Mutations in a minibinder against a Dietzia methyltransferase

The target is methylated-DNA--[protein]-cysteine S-methyltransferase from Dietzia.

Target sequence: MVQRRTSRRRRGPRSRARRAAEHLARLAEQVEDYLAGKLRGFDVPLDWAAAGVHDEFSREVYREIQHIPYGETSSYGQVSIDAGRPRNARRVGRLCTLVPVPFVIPVHRVIRADGGMGNCPEYRLRLLEHERRNIAAERAGKPGPLPFR

Starting binder sequence: DRLLRALRHIAGHFGYELRSFRVDGDDLVFDVRDDRVTLRPRDDDDDDDRLNFVADSEDPRLAEFFRRLLMALPA

Folding the sequences together gives this model.
Amino acid sequence: MVQRRTSRRRRGPRSRARRAAEHLARLAEQVEDYLAGKLRGFDVPLDWAAAGVHDEFSREVYREIQHIPYGETSSYGQVSIDAGRPRNARRVGRLCTLVPVPFVIPVHRVIRADGGMGNCPEYRLRLLEHERRNIAAERAGKPGPLPFR
Amino acid sequence: DRLLRALRHIAGHFGYELRSFRVDGDDLVFDVRDDRVTLRPRDDDDDDDRLNFVADSEDPRLAEFFRRLLMALPA
């Protein structure tokens, strides 16, 4: 039987900064697996209030974006409809630029109805192509997964 | 190594070029091109288990991005 003497609230090497770095490291593992083509969905719970996402519409927008399947897309207008406030495409666009955790909330899957992607479209296009390449390889029966290019 | 690589992609999503990340005492330090973001624990005596940080940078949008990223991840 081991009885720990209560000493001060000293924690070994796990300060608040180190705990925060561990949370980032857990996210990083999934991002690396996603980029390797090994992971298609993220298992990362998010704290909306702590991230500054307070209003219900913003939360519903991010949740609806999380529901867009790997390799598929939706439009800003369709996301606004799905989130319960039609005709709010411009606000959906702003929420995509303010996303607290990209990848976990796959804003790269939200495009303009004409196919444009808005701010930073090159990187978001590369992420979508990454997903589509892996789906195409799977359908073709090719060995996978394919890493991000 | 893996952590920095993943953070580079996360930051790169918005066009930020992350050069380094480290834990420096109680602080998290991100170097982004010529800018630095330091996340320092809030000076709050009551709860050292709480992951709440104040962001300090010459670029407040960059600071807010890293602060929100960290705060969104549950303890």
């Amino acid at each position: 039987m081991v009885q720990r003497r209560t000493s001060r609230r000293r924690r070994g090497p796990r300060s608040r900064a180190r705990r925060a770095a561990e949370h980032l490291a857990r996210l990083a593992e999934q991002v690396e697996d996603y980029l390797a083509g090994k992971l298609r969905g993220f298992d990362v719970p998010l704290d909306w209030a702590a991230a500054g996402v307070h209003d219900e519409f913003s939360r519903e927008v991010y949740r609806e974006i999380q529901h867009i399947p790997y390799g598929e897309t939706s439009s800003y207008g369709q996301v606004s409809i799905d989130a319960g406030r039609p005709r709010n495409a411009r606000r959906v666009g702003r929420l995509c630029t303010l996303v607290p955790v990209p990848f976990v909330i796959p804003v790269h899957r939200v495009i303009r109805a004409d196919g444009g992607m808005g701010n930073c479209p090159e990187y978001r296009l590369r992420l979508l192509e990454h997903e589509r390449r892996n789906i195409a390889a799977e359908r073709a029966g090719k060995p996978g997964p394919l890493p991000f290019r | 190594d893996r952590l920095l690589r993943a953070l580079r992609h996360i930051a790169g999503h918005f066009g930020y070029e992350l050069r380094s990340f480290r834990v420096d005492g109680d602080d998290l330090v991100f170097d982004v091109r010529d800018d630095r973001v330091t996340l320092r624990p809030r000076d709050d005596d009551d709860d050292d288990d709480r992951l709440n940080f104040v962001a300090d940078s010459e670029d407040p949008r960059l600071a807010e991005f890293f602060r929100r990223l960290l705060m969104a991840l549950p303890a």

All structures and binding changes come from computed predictions of each variant's interface, not from measurements.

1. D48P and D49N alter a loop of the starting binder, the first template. Asp48 hydrogen-bonds through its backbone to target Arg19, and Asp49 forms a salt bridge with target Arg11. The predicted affinity roughly equals the template's, so the template stays. Neither new residue holds a contact, suggesting that these polar links are dispensable or offset by new packing elsewhere.

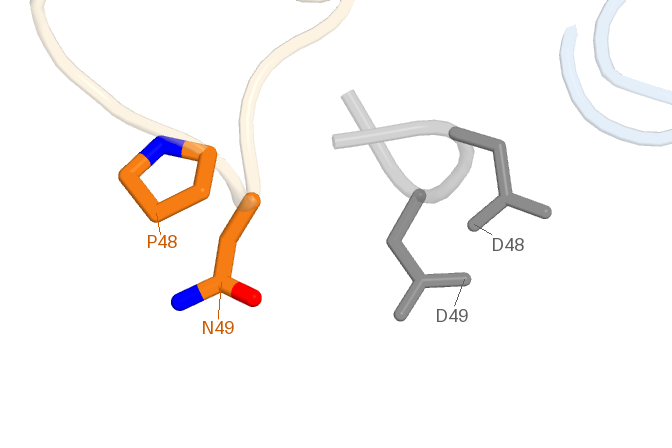
D48P and D49N, with old side chains gray and new ones orange; target residues, blue in other close-ups, are too distant to appear. Only one of the repeated predictions is pictured each time, with dashes for its possible hydrogen bonds; the description keeps to bonds found in a majority of the models.

2. F21A and L28I change strand residues that rest against target Leu24 and Ala17, respectively. Predicted binding suffers greatly. Ala21 loses touch with the target, and Ile28 only grazes target Ala20. Lost hydrophobic cover over this target helix is the likely cause.

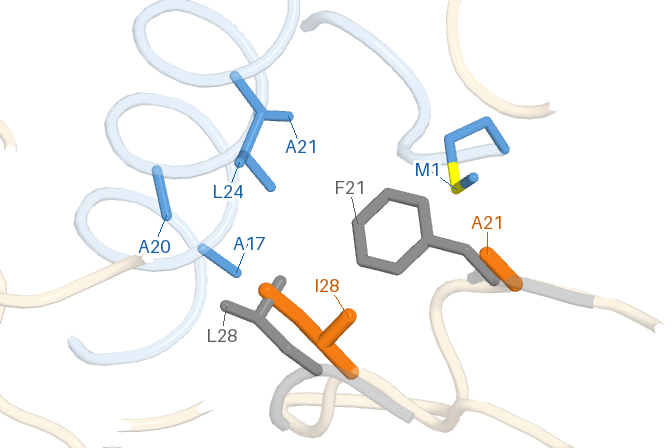
F21A and L28I beside target Ala17, Ala20, Ala21 and Leu24.

3. L7F and L51I replace Leu7, which brushes target Leu24, and Leu51, which lies against target Arg16, Arg19, Ala20 and His23. The binder is expected to bind far less tightly. Ile51 gives up His23, and Phe7 meets Leu24 while binder Phe21 and Leu69 lose it, so the added ring may crowd out existing packing.

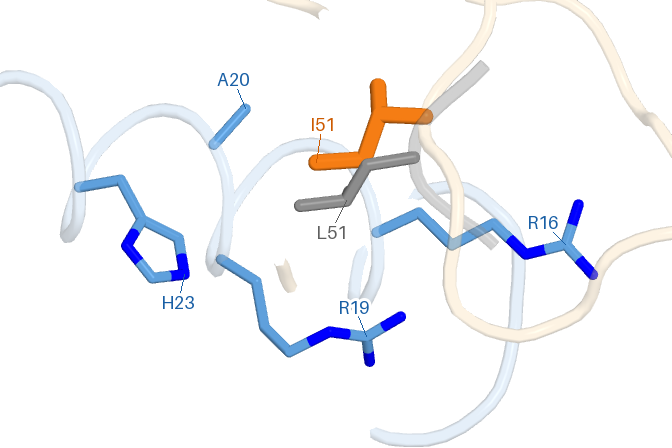
L51I with target Arg16, Arg19, Ala20 and His23.

4. V23Q and A72F change Val23, in light contact with target Ala17, Arg18 and Ala21, and Ala72, which shares a backbone hydrogen bond with target Asp47. The modeled complex is strongly destabilized. Gln23 meets target Ala17, while Phe72 keeps the bond and reaches target residues including Leu46, Trp48 and Val101. The added packing does not explain the decline.

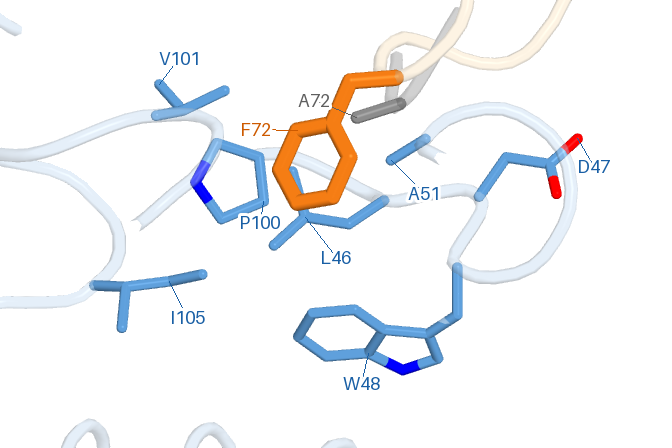
A72F among target Leu46, Asp47, Trp48 and Val101.

5. G12A and F14Q alter the first helix, where Gly12 skims target Cys120 and Tyr123, and Phe14 covers target Val99 and Pro102. This variant improves predicted binding and becomes the template. Ala12 packs against Tyr123. Gln14 retains Pro102 and hydrogen-bonds to target Arg124 and the Thr97 backbone, while binder His13 gains target Phe103 and His108. Alanine may steady the helix and glutamine satisfy polar groups, but neither is tested alone.

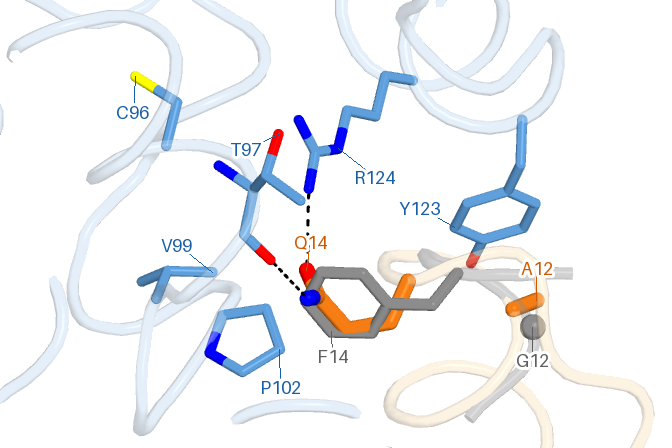
G12A and F14Q with target Thr97, Pro102, Tyr123 and Arg124.

6. H13D and D48P replace His13, which hydrogen-bonds to target His108 and Arg124 amid broad packing, and Asp48, now paired with target Arg16. The computed affinity about matches the template's. Pro48 makes no lasting contact, but binder Asp43 takes over Arg16. Asp13 forms a salt bridge with Arg124, perhaps compensating for the missing ring.

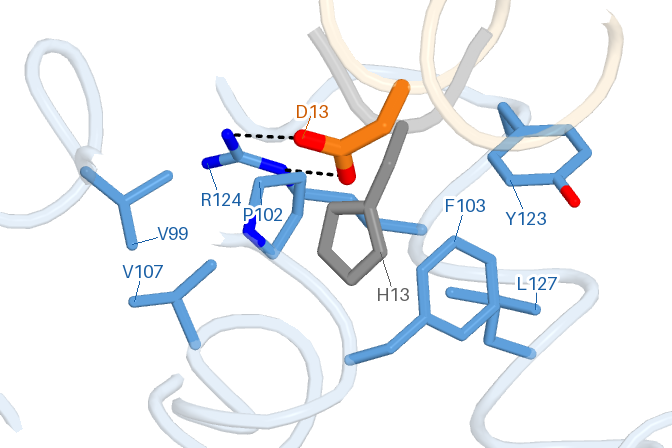
H13D with target Pro102, Tyr123 and Arg124.

7. H13D returns with P74S, removing the same histidine and a proline that leans on target Pro45. Predicted binding is essentially unaffected. Asp13 again pairs with target Arg124. Ser74 makes only glancing contact, but binder Ala75 picks up target Pro45 and Leu46, suggesting an adaptable tail.

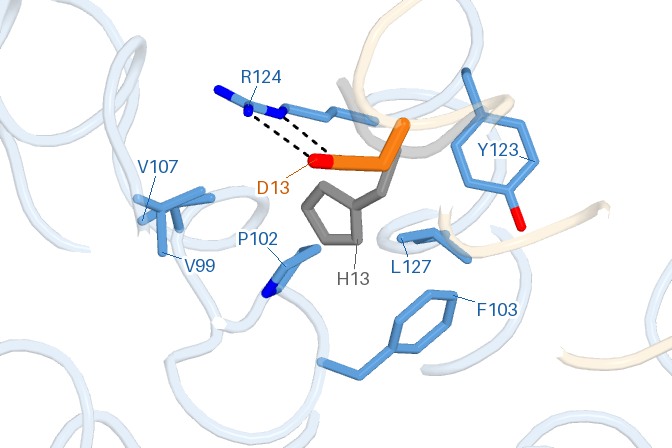
H13D near target Phe103, Tyr123 and Arg124.

8. A6I and Q14W enlarge Ala6, which faces target Ala28 and Val31, and Gln14, which bonds to target Thr97 and Arg124. The binder is expected to bind less tightly. Ile6 adds target Glu32, and Trp14 trades the glutamine's bonds for one to the target Val99 backbone. Binder Ile10 loses target Leu27 and Val31, so the bulk may unseat the helix.

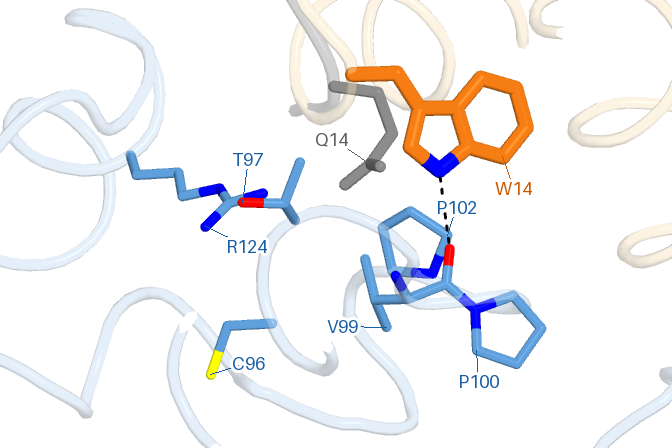
Q14W with target Thr97, Val99, Pro102 and Arg124.

9. E64A and M71Q change Glu64, which has no stable target partner, and Met71, which touches target Ala50. The modeled complex is about as stable as before. Ala64 stays out of contact, while Gln71 keeps Ala50 and hydrogen-bonds to its backbone. That bond may merely replace one to water.

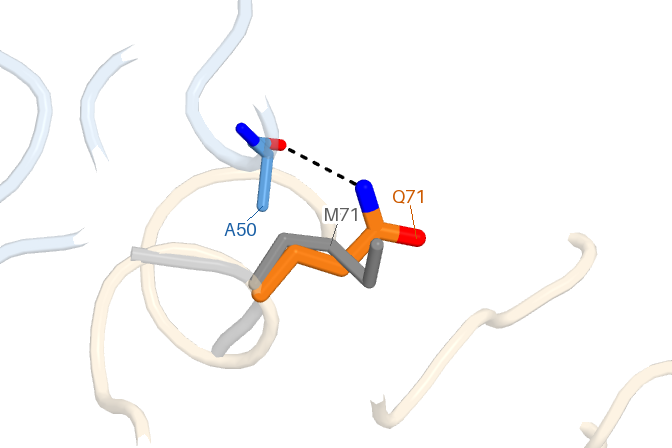
M71Q beside target Ala50.

10. L3F and F30E replace Leu3, which packs against target Leu24, and Phe30, which just reaches it. The variant reduces predicted binding. The binder shifts, Phe3 spreads onto target Ala25 and Ala28, and Glu30 has no steady target partner. Either the larger ring or a charge near the hydrophobic patch could be responsible.

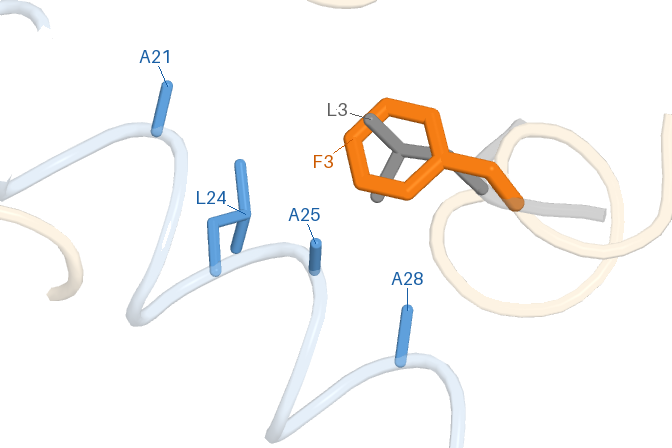
L3F with target Leu24, Ala25 and Ala28.

11. I10V and L69F alter Ile10, set against target Leu27, Val31, Pro102 and Phe103, and Leu69, against target Leu24 and Val101. The expected affinity is level with the template's. Val10 loses Leu27 and Val31 while Phe69 gains Leu27, so the larger residue plausibly fills space that the smaller one vacates.

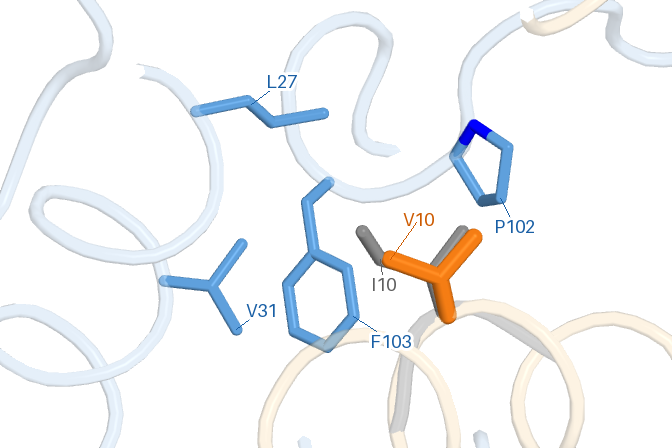
I10V with target Leu27, Val31, Pro102 and Phe103.

12. R68K and L69N change Arg68, which touches target Ala51 and bonds to the target Leu98 backbone, and Leu69, between target Leu24 and Val101. Predicted binding suffers. Lys68 keeps the Leu98 bond, but Asn69 exchanges its packing for hydrogen bonds to the target Pro100 backbone. Given the tolerated phenylalanine in round 11, position 69 probably needs a hydrophobic side chain.

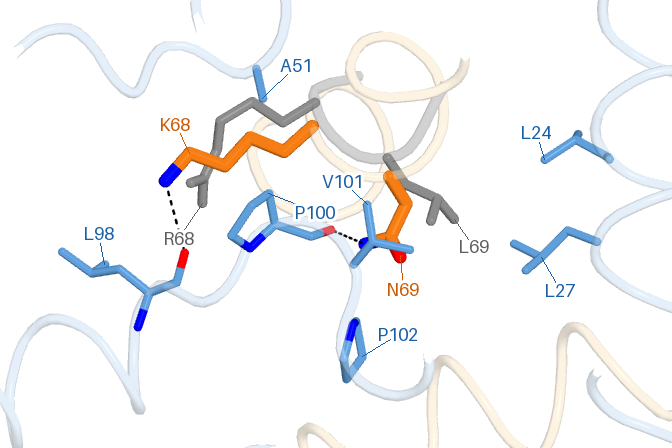
R68K and L69N with target Leu24, Leu98, Pro100 and Val101.

13. F30W and D43E replace Phe30, at the fringe of target Leu24, and Asp43, which has no lasting contact in this template. The binder is expected to bind about as tightly. Trp30 settles against Leu24 and Glu43 only grazes target Arg9, suggesting room for conservative changes at both sites.

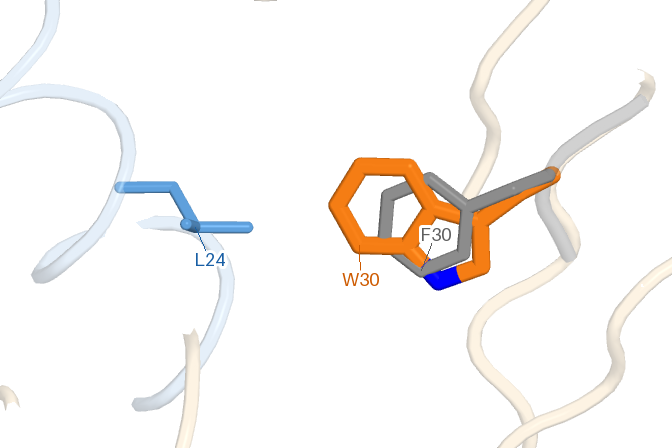
F30W beside target Leu24.

14. D48P and L70V change Asp48, salt-bridged to target Arg16, and Leu70, which contacts target Ala20 and Leu24. The modeled complex is stabilized, and this variant becomes the template. Val70 keeps only Leu24, Pro48 has no steady contact, and binder Asp43 pairs with Arg16. The same handover brings no net gain in round 6, so valine or the combination may matter, though the contacts do not show why.

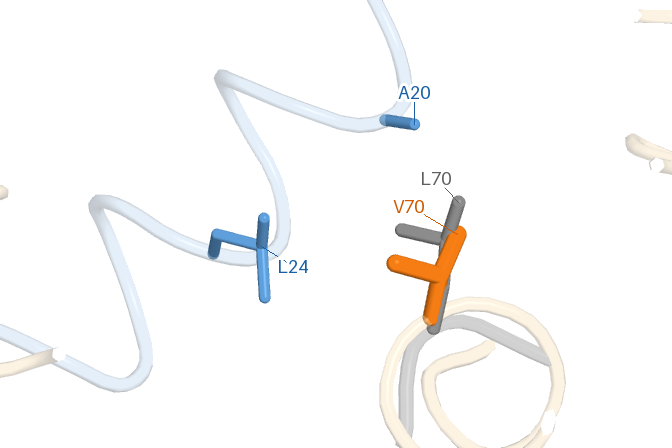
L70V with target Ala20 and Leu24.

15. R5M and M71A replace Arg5, salt-bridged to target Glu32, and Met71, which rests on target Ala50. The variant does essentially nothing to predicted binding. Met5 leaves the interface and Ala71 still reaches Ala50, so neither the bridge nor the long side chain appears essential.

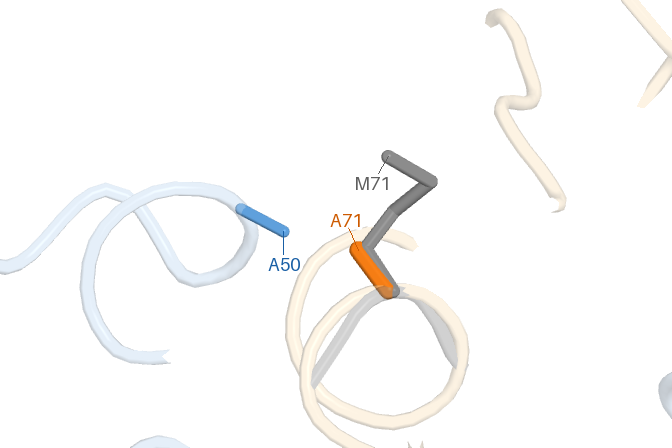
M71A beside target Ala50.

16. L7V and A72H alter Leu7, marginally touching target Leu24, and Ala72, backbone-bonded to target Asp47. The predicted affinity trails the template's by a wide margin. Val7 loses contact, and His72 meets target Leu46 and Val101 but forfeits the bond. Binder His13 also loses hydrogen bonds to target His108 and Arg124. With round 4, this hints that bulk at position 72 is unfavorable, although Val7 may contribute.

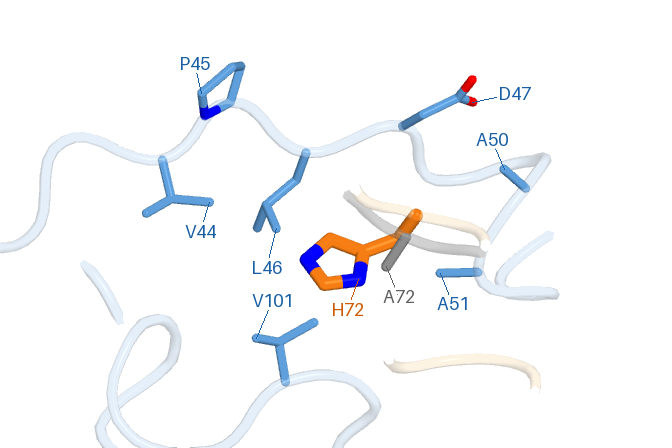
A72H with target Leu46, Asp47 and Val101.

17. F53Y and A75G change Phe53, which lies across target Arg16, Ala17 and Ala20, and Ala75, which skims target His23 and Arg26. Computed binding weakens. Tyr53 keeps Ala20 and hydrogen-bonds to the Arg16 backbone but sheds its other packing, while Gly75 grazes only His23. The hydroxyl may draw the ring out of a better position.

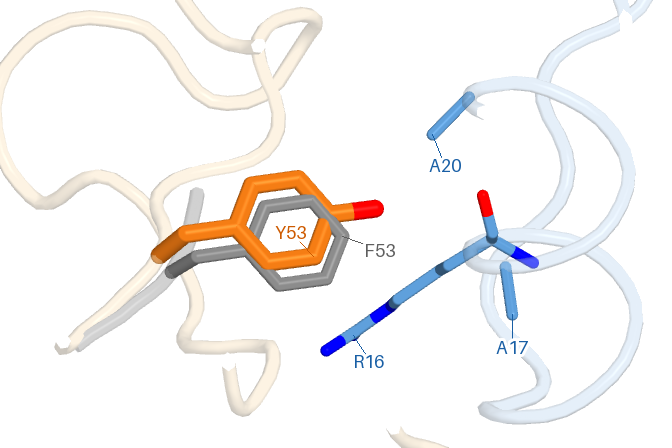
F53Y with target Arg16, Ala17 and Ala20.

18. A12L and F65Q replace Ala12, against target Tyr123, and Phe65, against target Pro102. The binder is expected to bind about as tightly as the template. Leu12 keeps Tyr123, and Gln65 hydrogen-bonds to the target Thr97 backbone, possibly balancing the lost ring contact.

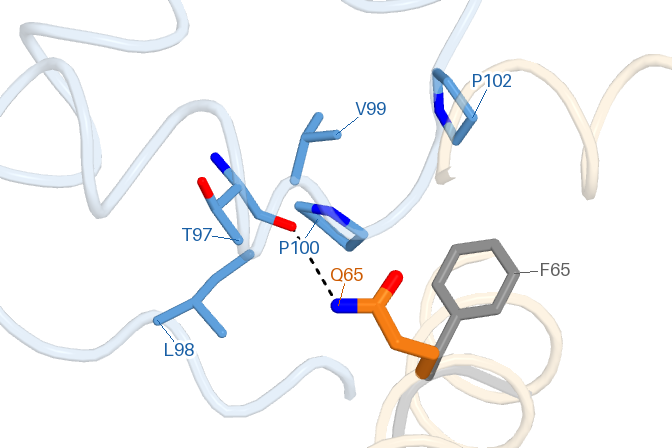
F65Q with target Thr97 and Pro102.

The best design is the round 14 variant, which carries G12A, F14Q, D48P and L70V. It is predicted to bind better than the starting binder, and its interface is modeled with confidence.

Final binder sequence: DRLLRALRHIAAHQGYELRSFRVDGDDLVFDVRDDRVTLRPRDDDDDPDRLNFVADSEDPRLAEFFRRLVMALPA

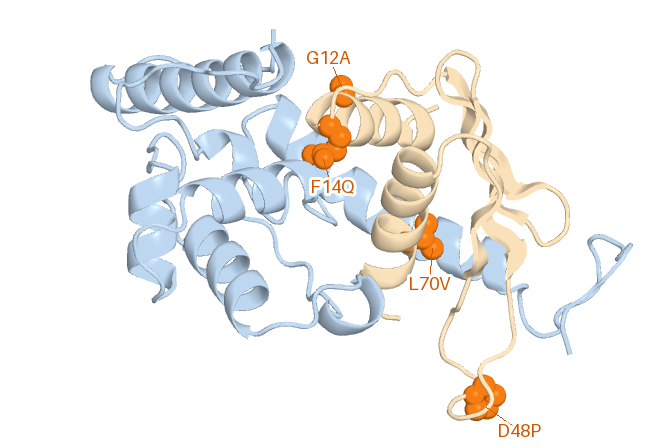
The final complex, with the target pale blue, the binder pale orange and the mutated side chains as orange spheres.

Because all mutations come in pairs, preferences at single positions are inferences. The predictions favor hydrophobic cover along the target helix from Arg16 to Val31, particularly around Leu24. Binder Leu3, Ile10, Phe21, Leu28, Leu51, Phe53, Leu69, Val70 and Leu73 supply it. Near target Thr97 and Arg124, they favor polar partners: glutamine at binder position 14 and histidine or aspartate at 13, beside alanine or leucine at 12. Small residues appear to suit binder positions 6 and 72, whereas 5, 49, 64, 65, 71 and 74 tolerate the changes tried.

The predictions disfavor variants that add bulk at binder positions 3, 6 or 72, put tryptophan at 14, remove the ring at 21, reshape the leucines at 7, 28 or 51, or add polarity at 30, 53 or 69. Preserving hydrophobic packing around the target helix generally fares better than trading it for a new hydrogen bond.